The target was the flagellar protein FlgN from Hahella: MNTLEAQRCRLQEELALAEKELEELLRTPNPNKTMVNFYSDLLVRNRELIRMIDTHLSQSSHWITDRANSIAKLADGVA

The starting binder was a nanobody, numbered sequentially along its chain: DVQLVESGGGLVQPGGSLRLSCAASESLSIFFVMAWYRQGPGEQRELVAVISLPGFSSYADSVKGRFTISRDNAKNMVYLLMSNLRPEDTAVYYCNRGTKPPWGQGTQVTVSS

Here is the predicted structure of the unmutated complex.
Amino acid sequence: MNTLEAQRCRLQEELALAEKELEELLRTPNPNKTMVNFYSDLLVRNRELIRMIDTHLSQSSHWITDRANSIAKLADGVA
Amino acid sequence: DVQLVESGGGLVQPGGSLRLSCAASESLSIFFVMAWYRQGPGEQRELVAVISLPGFSSYADSVKGRFTISRDNAKNMVYLLMSNLRPEDTAVYYCNRGTKPPWGQGTQVTVSS
Repeated sequence: MNTLEAQRCRLQEELALAEKELEELLRTPNPNKTMVNFYSDLLVRNRELIRMIDTHLSQSSHWITDRANSIAKLADGVA
Repeated sequence: DVQLVESGGGLVQPGGSLRLSCAASESLSIFFVMAWYRQGPGEQRELVAVISLPGFSSYADSVKGRFTISRDNAKNMVYLLMSNLRPEDTAVYYCNRGTKPPWGQGTQVTVSS
């Protein structure tokens, strides 16, 4: 079973790969239309899914953010 | 080394159907993209269909609505279901993990009356 964080990580990795591949394709003359459409549609899809996951995680991460801020204040005082 | 073995080609009449299979020697889950290409006599290899690991797919305009790519990651298989075949579909069909060598031997599809 995969957590939402793990799913987000995979979607982000797919995004990075698709962005790189699409950039390389668009630099060639007459890039393959099917491959351009494939990566373009994948980028749109994965960005949308990540946005949905981030919205959900934001709603449940309130206490984590408060805890991280507390830790940051302690580290700042060490200097 | 990953080996990809294509099979399922043959002689078929126009309007007929075939299902091509691609067997991988390693787990397909390590390959984000799998694709089918074809090469007709004296022609360059052309992309026919592409599918991502989660199952998102795209097709060349010449085969849209007639061909379906699928992958079964548990069985390490990629498929190309070809319907309403035409003489122009005659080619050697190759399975590949993107656009990168090496290429396999392929499987011959011949559409002839």

All structures and changes in binding described here were predicted by computer, not measured.

## Step 1: Positions 32, 56 and 99

Changing the binder's Phe32 to Arg, Phe56 to Gly and Thr99 to Ser reduced predicted binding relative to the template, the best design so far. The variant could not be placed reliably. Phe32 in CDR1 had rested against the target's Glu14, Leu17 and Leu42, and Phe56 in CDR2 against its Arg45, so losing both rings plausibly cost nonpolar contact.

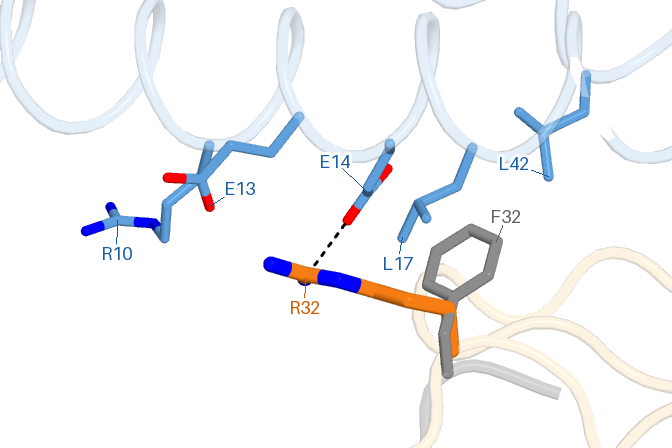
Phe32 to Arg near the target's Glu14, Leu17 and Leu42, with the old side chain gray, the new one orange and target residues blue. Dashes in these pictures mark polar contacts in a single prediction; a bond that most other predictions lack is treated as absent in the text.

## Step 2: Positions 33 and 51

With Val33 to Trp and Ile51 to Leu, computed affinity declined, and the binding geometry became uncertain. Val33 in CDR1 had sat against the target's Phe38 and Tyr39, while Ile51 only grazed Phe38. Tryptophan may have been too bulky there.

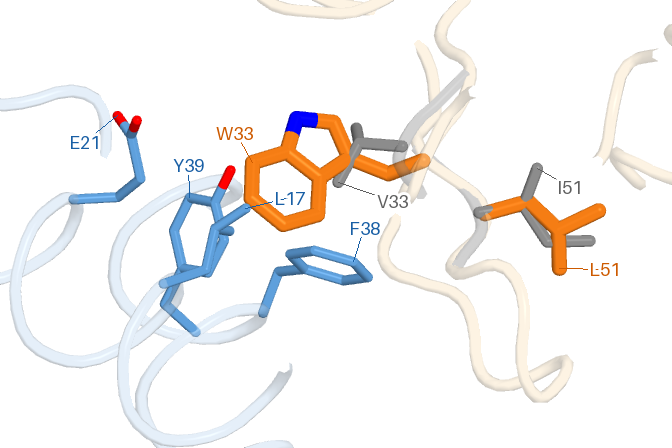
Val33 to Trp and Ile51 to Leu, laid onto the template's pose near the target's Phe38 and Tyr39.

## Step 3: Position 33

Predicted engagement of the target intensified with Val33 to Thr. Threonine resembles valine in shape but trades a methyl for a hydroxyl. It kept contact with the target's Tyr39 and formed hydrogen bonds to that residue and Glu21, the likely source of the gain. The binder's Phe56 also reached the target's Leu42. This variant became the template.

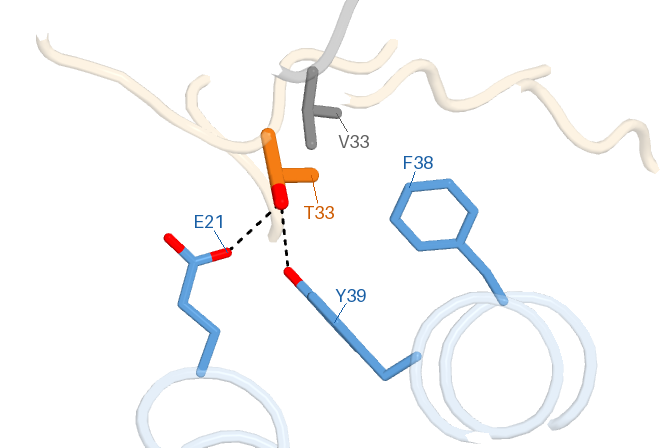
Val33 to Thr beside the target's Glu21, Phe38 and Tyr39.

## Step 4: Positions 56 and 98

For Phe56 to Val with Gly98 to Trp, the model gave severely impaired binding and no dependable placement. Phe56 had covered the target's Phe38, Asp41 and Leu42, a span probably beyond valine's reach. Gly98 in CDR3 had made no lasting contact, but a large ring there may also have interfered.

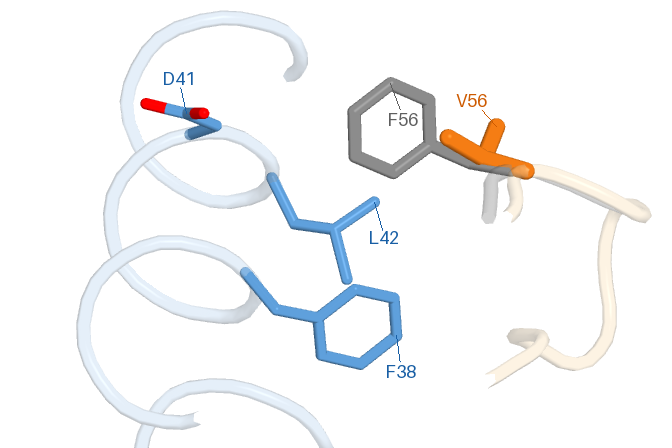
Phe56 to Val, laid onto the template's pose near the target's Phe38, Asp41 and Leu42.

## Step 5: Positions 52, 56 and 59

The variant with Ser52 to Pro, Phe56 to Tyr and Tyr59 to Asp showed much poorer predicted binding. Its position on the target was unresolved. Ser52 and Phe56 had both met the target's Phe38, and proline may have distorted their shared loop, although the three changes could not be separated.

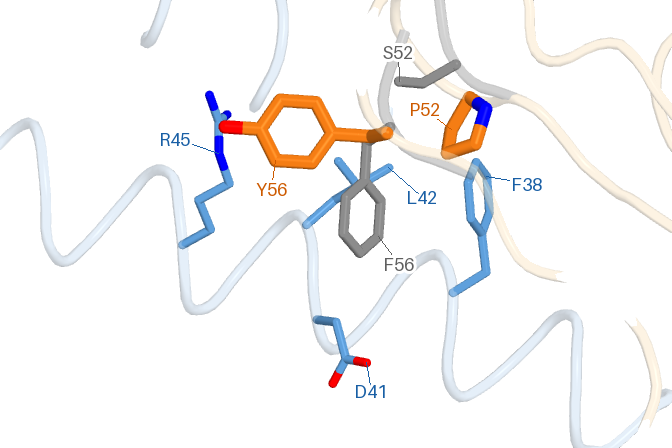
Phe56 to Tyr and Ser52 to Pro, laid onto the template's pose near the target's Phe38, Asp41, Leu42 and Arg45.

## Step 6: Position 32

Phe32 to Leu, made alone, reduced predicted binding. Leucine retained the target's Glu14, Leu17, Ala18 and Leu42 but fell short of Glu21, and the binder's Phe56 lost Leu42. A new salt bridge from the binder's Lys100 to Glu21, and contact between its Thr33 and the target's Phe38, apparently did not compensate.

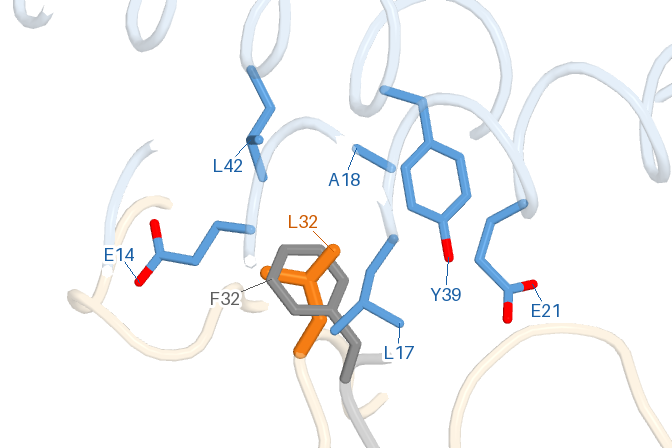
Phe32 to Leu among the target's Glu14, Leu17, Ala18, Glu21 and Leu42.

## Step 7: Positions 32, 98 and 99

In silico, affinity improved with Phe32 to Leu, Gly98 to Pro and Thr99 to Leu. CDR3 had scarcely met the target; now Pro98 lay against the target's Met35, and Leu99 against its Glu24, Leu25 and Thr28. Since Leu32 alone had been unfavorable, this nonpolar pair probably supplied the gain, even as the binder's Phe56 left Phe38, Asp41 and Leu42. All three changes entered the template.

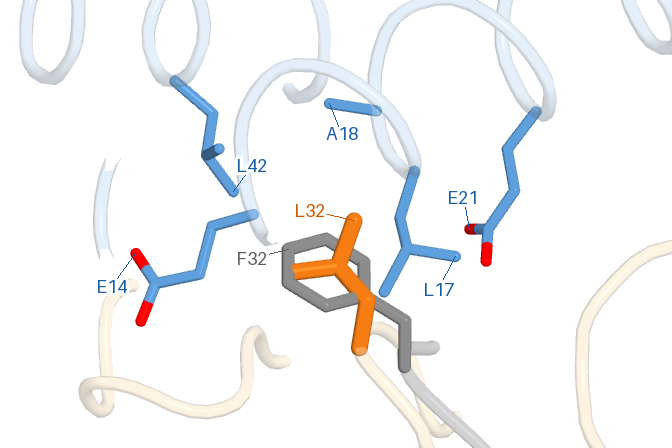
Phe32 to Leu beside the target's Glu14, Leu17, Ala18 and Glu21.

## Step 8: Positions 32, 33 and 99

Modelled engagement waned sharply with Leu32 to Asn, Thr33 to Ile and Leu99 to Thr. Polar Asn32 kept only the target's Leu17, Ile33 had no hydroxyl to offer Glu21 and Tyr39, and the shorter Thr99 lost steady contact. Any of these losses could have contributed.

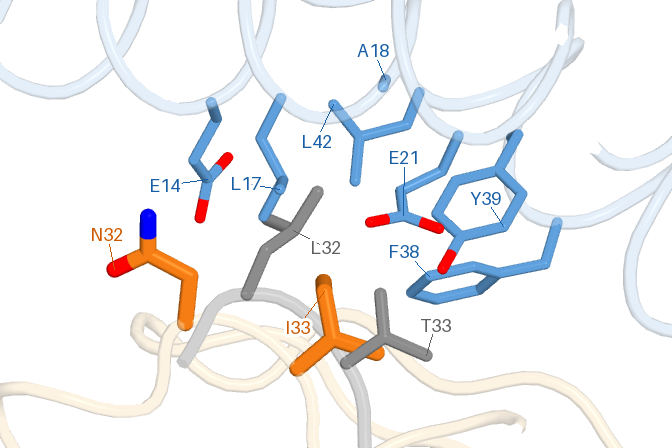
Leu32 to Asn and Thr33 to Ile near the target's Leu17, Glu21, Phe38 and Tyr39.

## Step 9: Positions 51, 52 and 99

The model predicted greatly impaired binding for Ile51 to Val, Ser52 to Arg and Leu99 to Ile, and settled on no trustworthy arrangement. Little Ser52 had fitted against the target's Phe38 and Leu42, where a long, charged arginine may have lacked room. Isoleucine's different branching could also have disturbed the fit at Leu25.

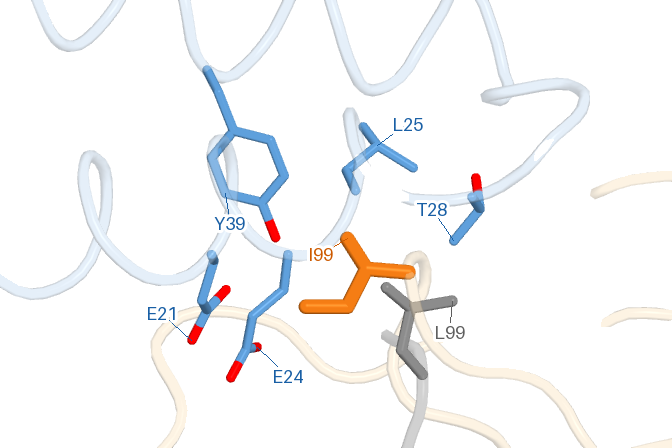
Leu99 to Ile near the target's Glu24, Leu25 and Thr28.

## Step 10: Positions 33, 54 and 99

Thr33 to Val, Pro54 to Asp and Leu99 to Thr together gave poorer computed binding. Val33 gave up the hydrogen bonds, and Thr99 again lost its hold. Where Pro54 in CDR2 had leaned on the target's Glu14, aspartate brought a like charge close, probably adding repulsion.

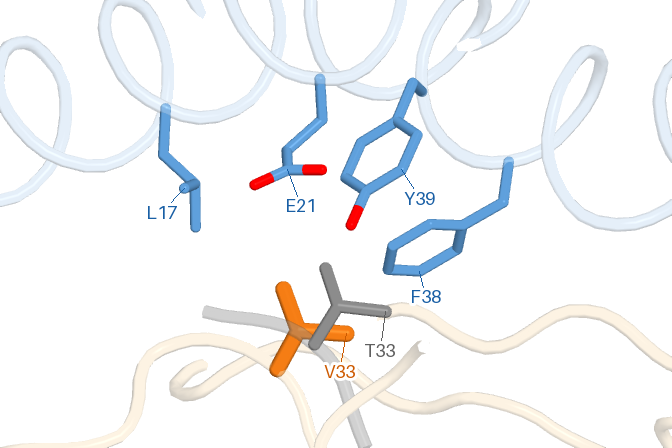
Thr33 to Val beside the target's Glu21, Phe38 and Tyr39.

## Step 11: Positions 33 and 50

Thr33 to Val with Val50 to Ala greatly reduced predicted binding. Val33 touched the target's Phe38 and Tyr39 but made no hydrogen bonds, reversing step 3. Ala50 in CDR2 still met the target's Met35 and Phe38, though presumably with less nonpolar surface.

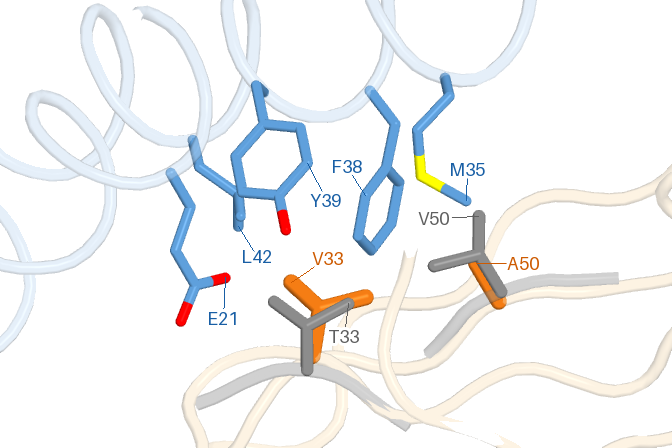
Thr33 to Val and Val50 to Ala near the target's Glu21, Met35, Phe38 and Tyr39.

## Step 12: Positions 32, 51 and 59

Computed affinity declined steeply with Leu32 to Tyr, Ile51 to Phe and Tyr59 to Leu. The binder shifted: Tyr32 kept only the target's Glu14, and Thr33 exchanged its hydrogen bond to Glu21 for one to Glu14. Phe51 only brushed the target's Phe38, so its added bulk brought no evident benefit.

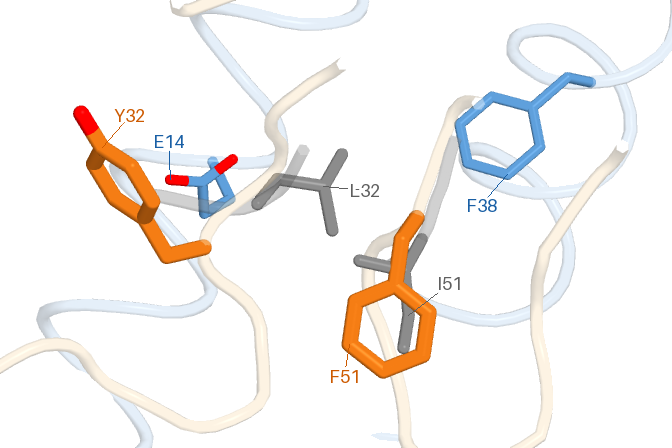
Leu32 to Tyr and Ile51 to Phe near the target's Glu14 and Phe38, with the old binder laid onto the new pose.

## Step 13: Positions 33, 56 and 99

Predicted engagement fell far with Thr33 to Asp, Phe56 to Leu and Leu99 to Phe, leaving the pose in doubt. Aspartate would have put a negative charge where threonine had bonded to the target's Glu21. Repulsion was a plausible cause, though the other changes also altered contacting residues.

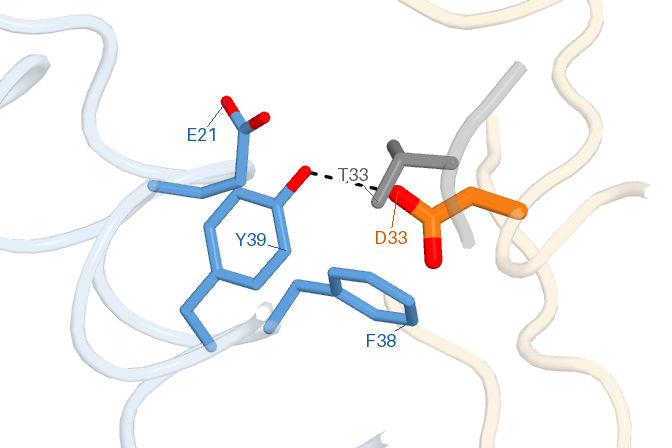
Thr33 to Asp near the target's Glu21, Phe38 and Tyr39.

## Step 14: Positions 32, 33 and 59

For Leu32 to Val, Thr33 to Pro and Tyr59 to Asn, the model returned heavily impaired binding. Val32 and Pro33 merely skimmed the target's Glu14, and the hydrogen bonds from position 33 vanished. The binder moved, bringing its Phe31 onto the target's Gln7, Leu11 and Leu49, apparently a poor substitute.

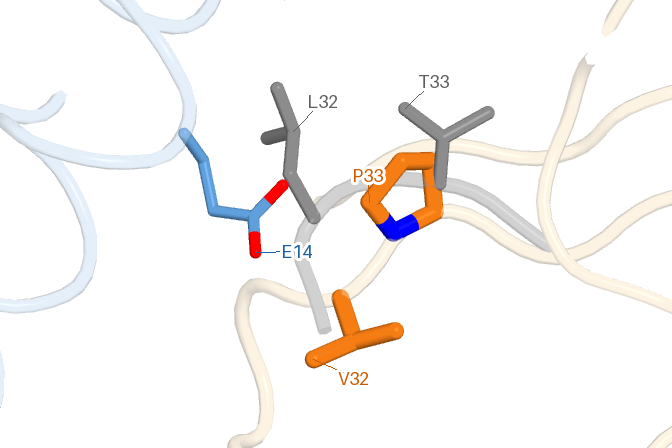
Leu32 to Val and Thr33 to Pro near the target's Glu14, with the old binder laid onto the new pose.

## Step 15: Positions 31 and 54

The variant with Phe31 to Ile and Pro54 to Gly showed better predicted binding. Neither new residue explained this directly: position 31 in CDR1 still made no steady contact, and Gly54 largely withdrew from the target's Glu14. However, the binder's Phe56 regained the target's Phe38, Asp41 and Leu42, perhaps because glycine let CDR2 relax. Both changes joined the template.

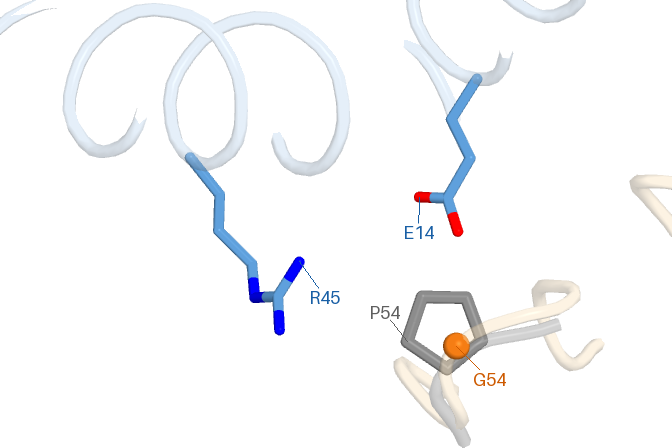
Pro54 to Gly near the target's Glu14 and Arg45.

## Step 16: Positions 33, 35 and 56

Thr33 to Ser, Ala35 to Tyr and Phe56 to Leu markedly reduced modelled binding. Ser33 still bonded to the target's Glu21 but lost Tyr39 and Phe38, suggesting that threonine's methyl mattered too. Leu56 missed the target's Arg45, Tyr35 made no stable contact, and the binder's Leu99 left Leu25 and Thr28.

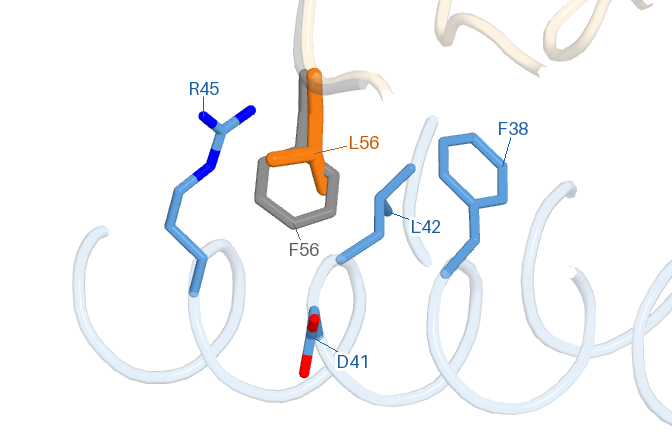
Phe56 to Leu beside the target's Phe38, Asp41, Leu42 and Arg45.

## Step 17: Positions 33, 35 and 58

In silico, affinity dropped substantially with Thr33 to Val, Ala35 to Leu and Ser58 to Ile. Valine again removed the hydrogen bonds. The larger Leu35 and Ile58 found no new partners beyond the target's Met35 and Phe38, respectively, while the binder's Ser52 lost Phe38, possibly through crowding.

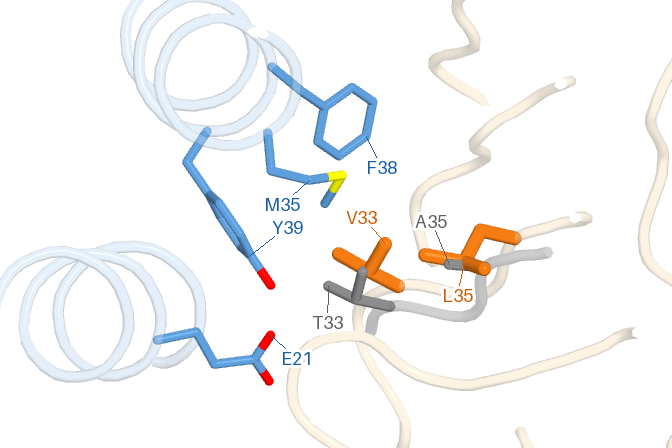
Thr33 to Val and Ala35 to Leu near the target's Glu21, Met35, Phe38 and Tyr39.

## Step 18: Positions 52 and 57

Predicted engagement weakened greatly with Ser52 to Leu and Ser57 to Arg, and no convincing complex emerged. Ser57 had been peripheral, whereas Ser52 had nestled against the target's Phe38 and Leu42. Even a nonpolar replacement may have been too large there.

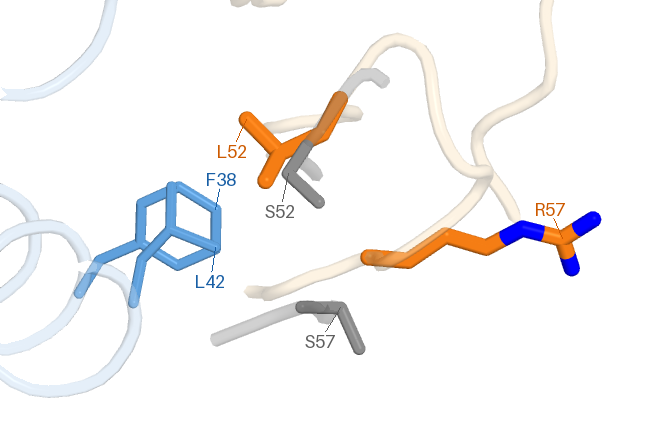
Ser52 to Leu and Ser57 to Arg near the target's Phe38 and Leu42.

## The resulting design

The best design came from step 15 and carried Ile31, Leu32, Thr33, Gly54, Pro98 and Leu99. It had a confidently modelled interface and far better predicted binding than the start: DVQLVESGGGLVQPGGSLRLSCAASESLSIILTMAWYRQGPGEQRELVAVISLGGFSSYADSVKGRFTISRDNAKNMVYLLMSNLRPEDTAVYYCNRPLKPPWGQGTQVTVSS

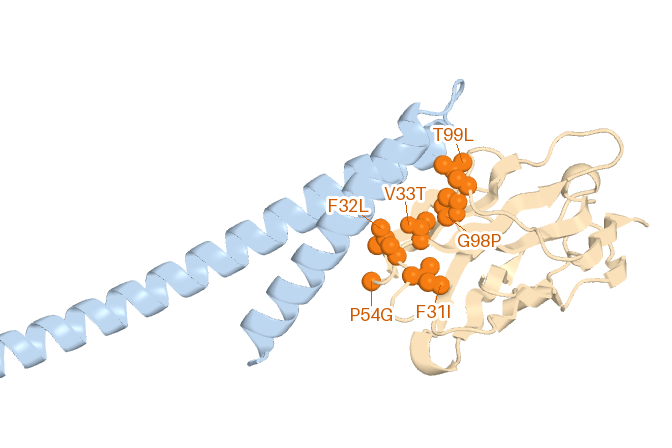
The final complex, with the target pale blue, the binder pale orange and side chains that differ from the start as orange spheres.

The predictions favored nonpolar cover of the target's helices around one well-placed hydroxyl. That hydroxyl belonged to the binder's Thr33, bonded to the target's Glu21 and Tyr39, and was the only gain isolated by a single change. Position 32 suited a sizable nonpolar residue against the target's Leu17, Ala18 and Leu42, with leucine favored only alongside the CDR3 changes. There, Pro98 and Leu99 covered the target's Met35 and Leu25.

The binder's Val50, small Ser52 and Ser58, and aromatic Phe56 surrounded the target's Phe38, while framework Leu47 met its Asn32, Thr34 and Met35. Flexible Gly54 accompanied the fullest Phe56 contact.

The predictions argued against losing Thr33, shrinking positions 50, 56 or 99, enlarging 35 or 52, and placing acidic residues near the target's Glu14 or Glu21. Most of these cautions rested on combined changes, so each remained an inference.